Target, the DUF4313 domain-containing protein of Ruminococcus gnavus: MTNRRILDYNWEYGTEKIMIHVGKYESGGLYIGMLCEIDGNLEFFSDLTKNIPGYELAYNEAYITYDFRKSNLAFIERYKLGVLKPAYARSGFCTYPMVAFDLKRLAELDPEGTKQFAQQVGIELG

Starting antibody Fv, numbered sequentially along each chain: VH: EVQLVESGGGLVQPGGSLRLSCAASGFTLSNSIIHWVRQAPGKGLEWIGEIYVPRSGQNVHEKFKDRFTISVDKAKNSAYLQMNSLRAEDTAVYYCTRTQHDKGTDYISYVWGQGTLVTVSS VL: DIQLTQSPSSLSASVGDRVTITCRASESLDWLKAQGLQWYQQKPGKAPKLLIYAADNLESGVPSRFSGSGSGTDFTLTISSLQPEDFATYYCQQTWGNWTFGQGTKLEIK

Predicted structure:
């Protein structure tokens, strides 16, 4: 049983019920993904963040995947997950925006994932 | 080689229906968004809509959604445009084109089909 | 939907000329929205061919005489020295949400 909060993800193709998953990339940066429930099982829906090596990030900063970017940025704003920064990363064919995430807000939505992340990067959620 | 081939165009009377096919070769549609775009003779390009293949989710422009639907058959590696209640103004060349969502390039249309002509006339 | 208006609708030019085609968006495009702005070339009976993606990036295999620029509401496609094979119709496209295309600019030999 998960204690993640179920959210509405509105995108080009309708509305999906998803839960966020807060984790950490192997490289050390903040990972946020989205999960859905199919027949009682949690399944991967989509990534929210993109891992782009070679950039220095604060513990709460991450680049946003370019796929579905309009819907992803709207989702971040709707649920107050963070603030869009004027910083960018270039990789492949795309330039990716950066968001400074609010870890206390993430903890309301994925308490266990966010706690584990905070422990792994050595910060206190208060 | 990566290709898209449209088929199913032809002459149809007003009020009729037609199903266009967009067959993919050289890649699987599994990570694709397939878009339909039409062009009336001597006119510009007009976007009809798209289908996100992994979840079979369609997004058809408000102008067409009461008469047109988009679908995919993953086993046949093909997308379809179903057009109903056709009118003279639907006469156009219909193209399909692909964008790829898993590489951050869902806005870049590298691959276009050759187009298939639909003529709606008495 | 973001509307795109191209200017001019048609243009006559000679081989060797420098030509500029403009595309005006109905709202200002920040860098995120502008990343979805493309230019296409289309010859009679053929599918559109991508020239420029993300406002100013030249597609692989496209001659360097083609370039894109612009920001906000105003974007341009420039052909620095027109060649015989460049006589075609040109379209701008935006992909923030529903796709829209400019109405096209027909480039004809003078």
């Amino acid at each position: 049983m998960t204690n993640r909060r179920i959210l509405d993800y509105n995108w080009e193709y309708g509305t999906e019920k998803i839960m966020i998953h807060v984790g950490k990339y192997e490289s050390g940066g903040l990972y946020i993904g989205m999960l859905c429930e199919i027949d009682g099982n949690l399944e991967f829906f989509s990534d929210l963040t993109k891992n782009i090596p070679g950039y220095e990030l604060a513990y709460n900063e991450a680049y946003i995947t370019y796929d579905f970017r309009k819907s992803n940025l709207a989702f971040i704003e709707r649920y107050k997950l963070g603030v869009l920064k004027p910083a960018y990363a270039r990789s492949g064919f795309c330039t990716y925006p950066m968001v400074a995430f609010d870890l206390k807000r993430l903890a309301e939505l994925d308490p266990e994932g966010t706690k584990q992340f905070a422990q792994q990067v050595g910060i206190e959620l208060g | 080689e990566v290709q898209l081939v449209e088929s199913g165009g032809g002459l149809v009377q007003p009020g009729g229906s037609l199903r266009l096919s967009c067959a993919a070769s050289g890649f699987t549609l599994s990570n694709s968004i397939i878009h339909w775009v039409r062009q009336a003779p001597g006119k510009g390009l007009e976007w009809i809509g798209e289908i996100y293949v992994p979840r079979s989710g369609q997004n058809v422009h408000e102008k067409f959604k009461d008469r047109f639907t988009i679908s995919v058959d993953k086993a046949k590696n093909s997308a379809y445009l179903q057009m109903n209640s056709l009118r003279a103004e639907d006469t156009a060349v219909y193209y399909c084109t692909r964008t790829q969502h898993d590489k951050g390039t869902d806005y870049i249309s590298y691959v276009w089909g050759q187009g298939t002509l639909v003529t709606v006339s008495s | 939907d973001i509307q795109l208006t191209q200017s001019p609708s048609s243009l006559s030019a000679s081989v060797g000329d420098r030509v500029t085609i403009t595309c005006r968006a109905s709202e200002s495009l920040d860098w995120l929205k502008a990343q979805g702005l493309q230019w296409y070339q289309q010859k009679p009976g053929k599918a559109p061919k991508l020239l420029i993606y993300a406002a100013d990036n030249l597609e692989s295999g496209v001659p360097s005489r083609f370039s894109g620029s612009g920001s906000g509401t105003d974007f341009t496609l420039t052909i620095s020295s027109l060649q015989p094979e460049d006589f075609a119709t040109y379209y701008c496209q935006q992909t923030w949400g529903n796709w829209t295309f400019g109405q096209g600019t027909k480039l004809e030999i003078k």

All structures and binding changes were computed predictions, not measurements.

## Round 1

Light-chain A34K replaced a CDR-L1 alanine that had no stable target contact. Next to the starting reference, the variant was predicted to bind far worse. It could not be placed reliably, so no contacts explained the loss.

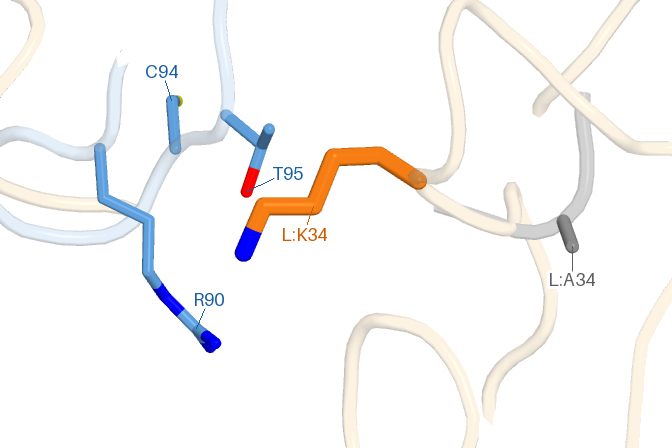
Light-chain A34K overlaid on the reference pose, with the old side chain gray, the new orange, and target Arg90, Cys94 and Thr95 blue. In every panel, a dashed line is a polar contact in that particular model; a bond that most other predictions lack is treated as absent in the text.

## Round 2

Light-chain W31Y changed a tryptophan resting against target Tyr88, Thr95 and Pro97. The predicted consequence for complex formation was a loss. The pose was uncertain, leaving it unclear why tyrosine suited this patch less well.

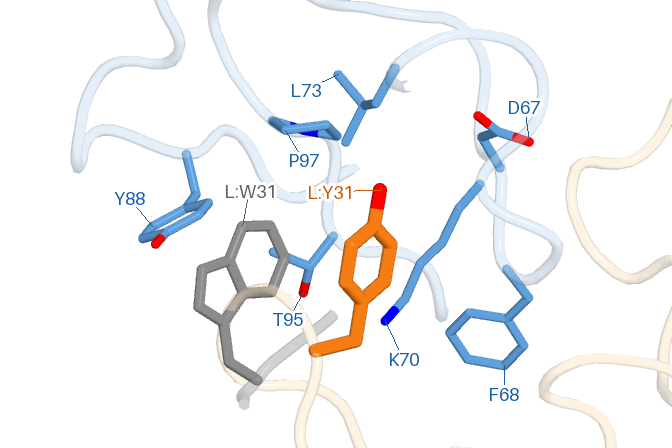
Light-chain W31Y with target Tyr88, Thr95 and Pro97.

## Round 3

Heavy-chain Y52S, N59D and D102Y came together. Tyr52 had lain against target Trp11, Tyr13 and Phe68, Asn59 against target Glu12 and Tyr13, and Asp102 had grazed target Asp67. Introducing them was predicted to lower binding sharply. No reliable pose emerged. Lost aromatic packing or repulsion from target Glu12 may have contributed.

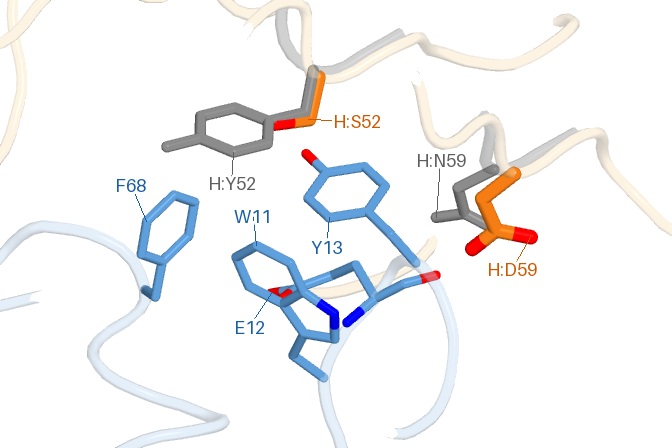
Heavy-chain Y52S and N59D overlaid on the reference pose, with target Trp11, Glu12, Tyr13 and Phe68.

## Round 4

Heavy-chain Q58I and D106R accompanied light-chain T95W. Heavy-chain Asp106, though close to target Asp67, had formed a salt bridge with target Arg69 and hydrogen-bonded to the target Phe68 backbone. The other two residues had only brushed the target. With these applied, modelled binding weakened greatly. Placement was uncertain, but reversing the charge facing target Arg69 was a plausible cause.

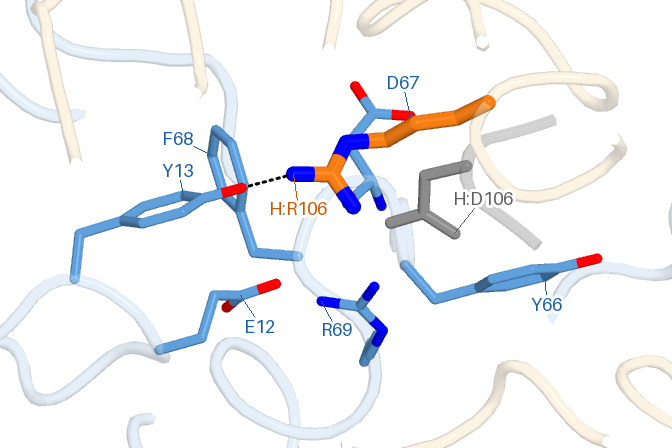
Heavy-chain D106R with target Asp67, Phe68 and Arg69.

## Round 5

Heavy-chain E50R reversed the charge of a CDR-H2 residue that touched and hydrogen-bonded to target Tyr13. The predicted interaction was essentially undisturbed, and the starting design remained the reference. Arginine kept the packing without the hydrogen bond, while light-chain Leu32 gained contacts with target Arg69. That bond was apparently dispensable or compensated.

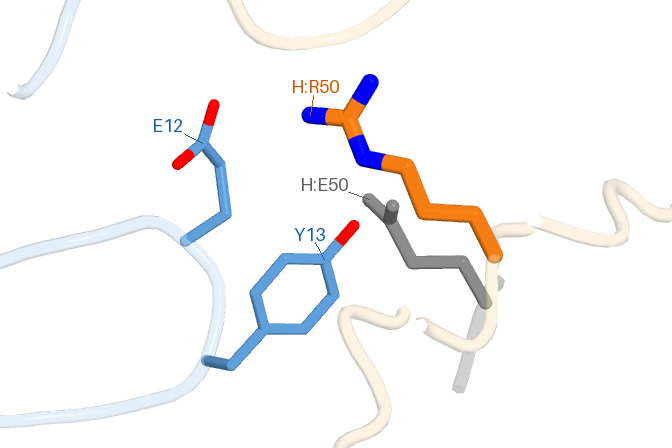
Heavy-chain E50R with target Glu12 and Tyr13.

## Round 6

Light-chain W31L, A34K and Q35E altered CDR-L1. Trp31 had covered target Tyr88, Thr95 and Pro97, Ala34 had no lasting partner, and Gln35 had touched and hydrogen-bonded to target Tyr66 and Thr95. The variant showed improved predicted binding and became the reference.

Light-chain Glu35 formed salt bridges with target Arg69 and Arg90, lay against Cys94 and Thr95, and hydrogen-bonded to the latter's side chain and backbone. Light-chain Leu31 retained target Tyr88 and Thr95, light-chain Lys34 found no steady partner, and heavy-chain Tyr107 left target Tyr66. Pairing an acid with the arginines probably helped, although the substitutions were not separated. A34K, damaging alone, was tolerated in this company.

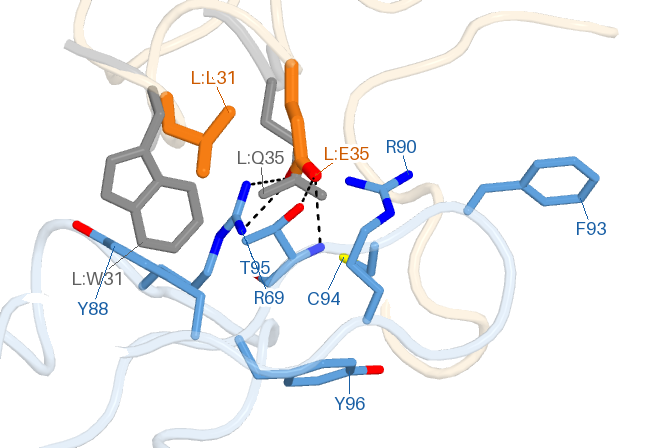
Light-chain Q35E and W31L with target Arg69, Tyr88, Arg90 and Thr95.

## Round 7

Heavy-chain R55F and D102R joined light-chain W96Q. Heavy-chain Arg55 had leaned on target Trp11 and Phe45 and hydrogen-bonded to the target backbone at Phe44 and Phe45. Heavy-chain Asp102 had skimmed target Asp67, and light-chain Trp96 had rested on target Arg69 and Lys70. Compared with the reference, the variant was expected to bind far worse. It had no dependable pose. Phenylalanine cannot donate arginine's hydrogen bonds and glutamine lacks tryptophan's broad face, so either may have mattered.

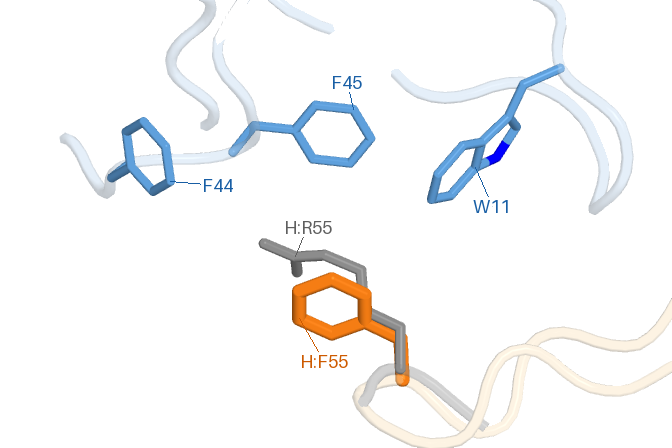
Heavy-chain R55F overlaid on the reference pose, with target Trp11, Phe44 and Phe45.

## Round 8

Light-chain E35L replaced the glutamate linking target Arg69, Arg90 and Thr95. For complex formation, the computed result was a large loss. Leucine sat against target Tyr66 and Thr95 without salt bridges or hydrogen bonds. This lone substitution suggested that nonpolar packing could not replace the carboxylate's interactions.

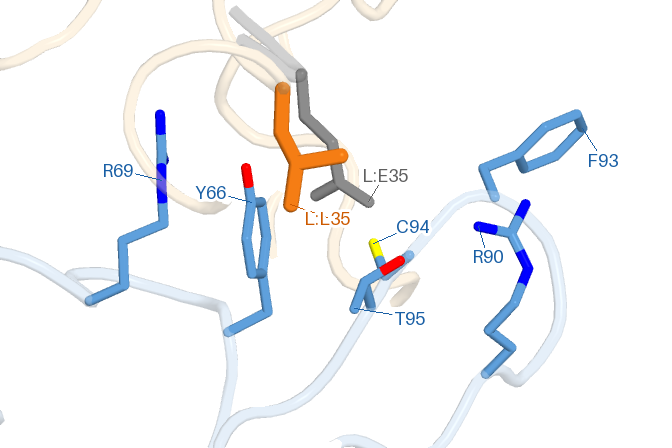
Light-chain E35L with target Tyr66, Arg69, Arg90 and Thr95.

## Round 9

Heavy-chain Y52I exchanged the tyrosine nestled against target Trp11, Tyr13 and Phe68. Introducing it was predicted to lower binding greatly. No trustworthy pose resulted, but together with round 3, this suggested that the aromatic cluster preferred a flat ring to a small or branched side chain.

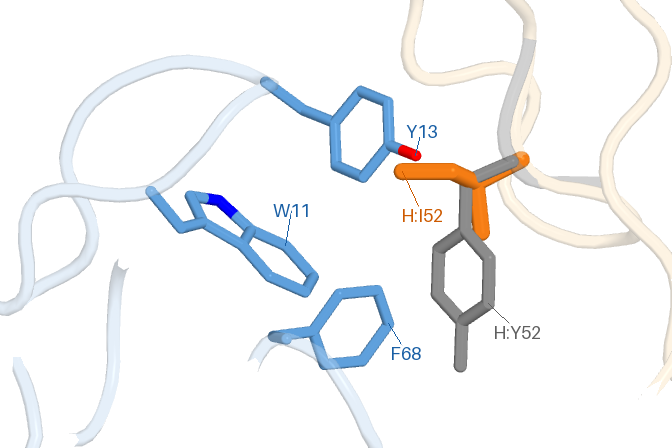
Heavy-chain Y52I overlaid on the reference pose, with target Trp11, Tyr13 and Phe68.

## Round 10

Heavy-chain E50M, G57Y and K103S were combined. Glu50 had hydrogen-bonded to target Tyr13, Gly57 had just reached that residue, and Lys103 had no persistent contact. When these were applied, predicted binding weakened markedly. The pose was unresolved, though crowding from tyrosine in glycine's place was one possible cause.

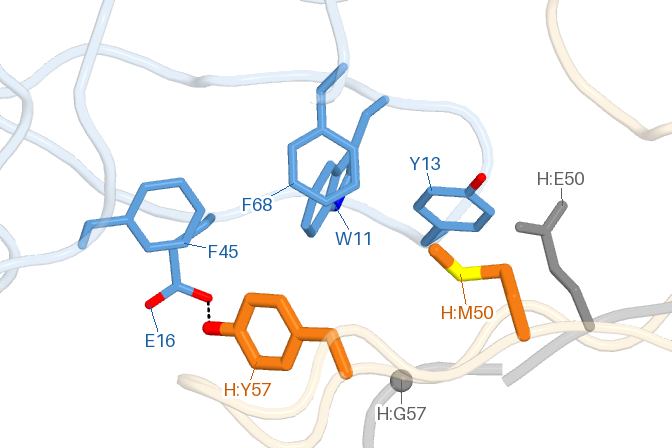
Heavy-chain G57Y and E50M with target Trp11, Tyr13 and Glu16.

## Round 11

Heavy-chain G104E replaced a CDR-H3 glycine with no consistent target contact. The modelled interaction was reinforced, and the variant became the reference. Glutamate had no steady partner either, but heavy-chain Lys103 gained a backbone hydrogen bond with target Lys50, and heavy-chain Asp106 and Ile108 settled against target Tyr96 and Cys94, respectively. The benefit seemed indirect, perhaps because replacing a flexible glycine favored a better-fitting loop shape.

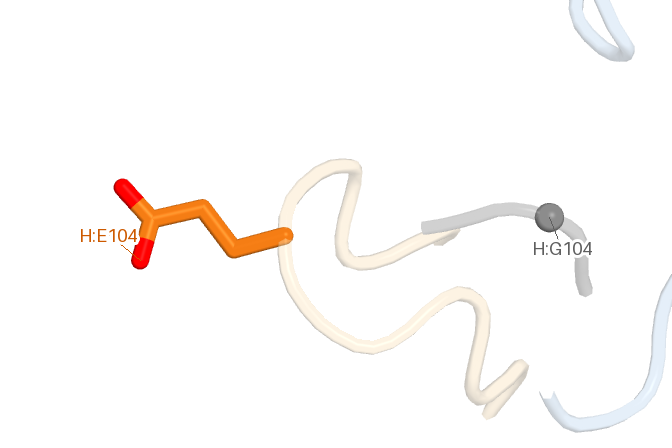
Heavy-chain G104E, with the previous binder overlaid on the new pose and no target residue near enough to draw.

## Round 12

Heavy-chain H101L came with light-chain Y53I and G97E. The histidine had touched target Tyr66 and hydrogen-bonded to target Asp67, the framework tyrosine had met target Phe93, and the glycine had grazed target Lys70. The variant showed roughly unchanged predicted binding and was not kept. Leucine and isoleucine preserved the packing, and glutamate formed a salt bridge with target Lys70, possibly offsetting the lost hydrogen bond.

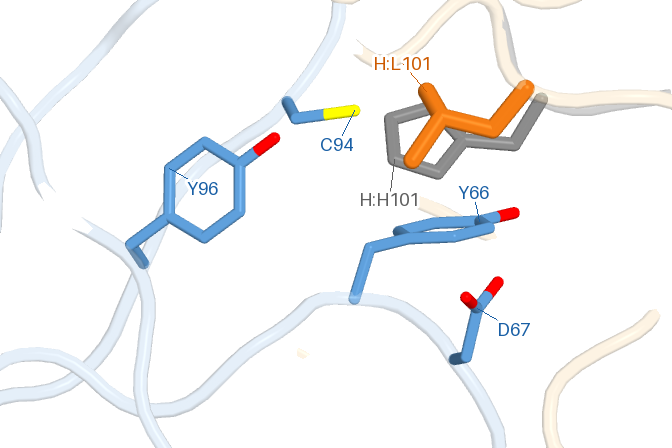
Heavy-chain H101L with target Tyr66, Asp67, Cys94 and Tyr96.

## Round 13

Heavy-chain N59H accompanied light-chain L32Y and E35L. On the target, the asparagine had touched Glu12 and Tyr13, the leucine had met Arg69, Tyr88 and Pro97, and the glutamate had paired with Arg69 and Arg90. Next to the reference, predicted binding was far worse. Histidine kept the same partners and tyrosine contacted target Arg69, Leu73 and Pro97. Light-chain Leu35 again lacked the polar bonds, the likeliest cause given round 8.

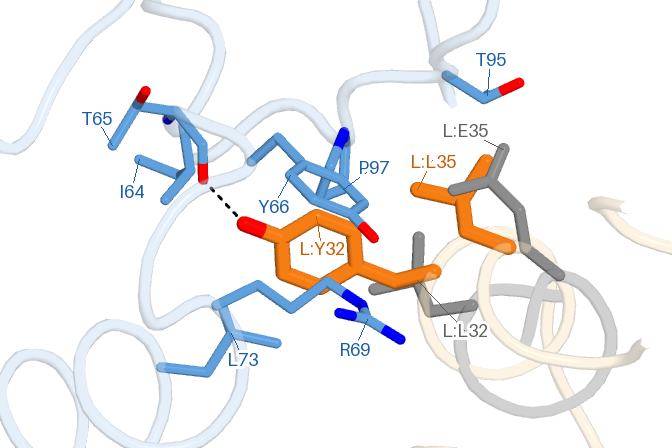
Light-chain L32Y and E35L with target Arg69, Leu73, Thr95 and Pro97.

## Round 14

Heavy-chain E50L and K103R joined light-chain Y53T. The glutamate had hydrogen-bonded to target Tyr13, the lysine had engaged target Lys50 and Asp67, and the tyrosine had rested on target Phe93. The predicted effect on complex formation was a large loss. Leucine still touched target Tyr13, and arginine formed salt bridges with target Asp47 and Asp67. However, threonine lost target Phe93 and heavy-chain Asn59 lost target Tyr13, which may have outweighed the added charge pairing.

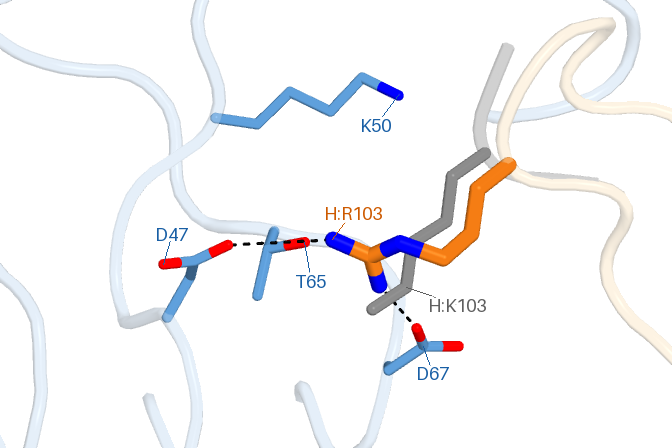
Heavy-chain K103R with target Asp47, Lys50 and Asp67.

## What the predictions favored

The best design carried light-chain W31L, A34K and Q35E with heavy-chain G104E, and was predicted to bind far better than the start: VH: EVQLVESGGGLVQPGGSLRLSCAASGFTLSNSIIHWVRQAPGKGLEWIGEIYVPRSGQNVHEKFKDRFTISVDKAKNSAYLQMNSLRAEDTAVYYCTRTQHDKETDYISYVWGQGTLVTVSS VL: DIQLTQSPSSLSASVGDRVTITCRASESLDLLKKEGLQWYQQKPGKAPKLLIYAADNLESGVPSRFSGSGSGTDFTLTISSLQPEDFATYYCQQTWGNWTFGQGTKLEIK

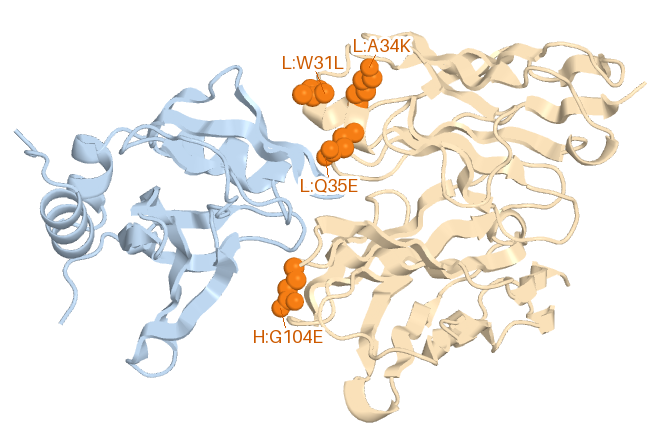
The final complex, with the target pale blue, the binder pale orange and the substituted side chains as orange spheres.

The predictions most clearly favored an acid at light-chain 35, facing target Arg69 and Arg90, and an aromatic ring at heavy-chain 52, against target Trp11, Tyr13 and Phe68. Glutamate at heavy-chain 104 appeared to help through its loop neighbors.

Weaker evidence, from combined substitutions, supported keeping heavy-chain Arg55 and Asp106 for polar bonds, light-chain Trp96 for packing, leucine at light-chain 31, and a sizeable hydrophobic side chain at light-chain 53 against target Phe93. The predictions disfavored leucine at light-chain 35, removing the ring at heavy-chain 52, and making light-chain W31Y or A34K alone.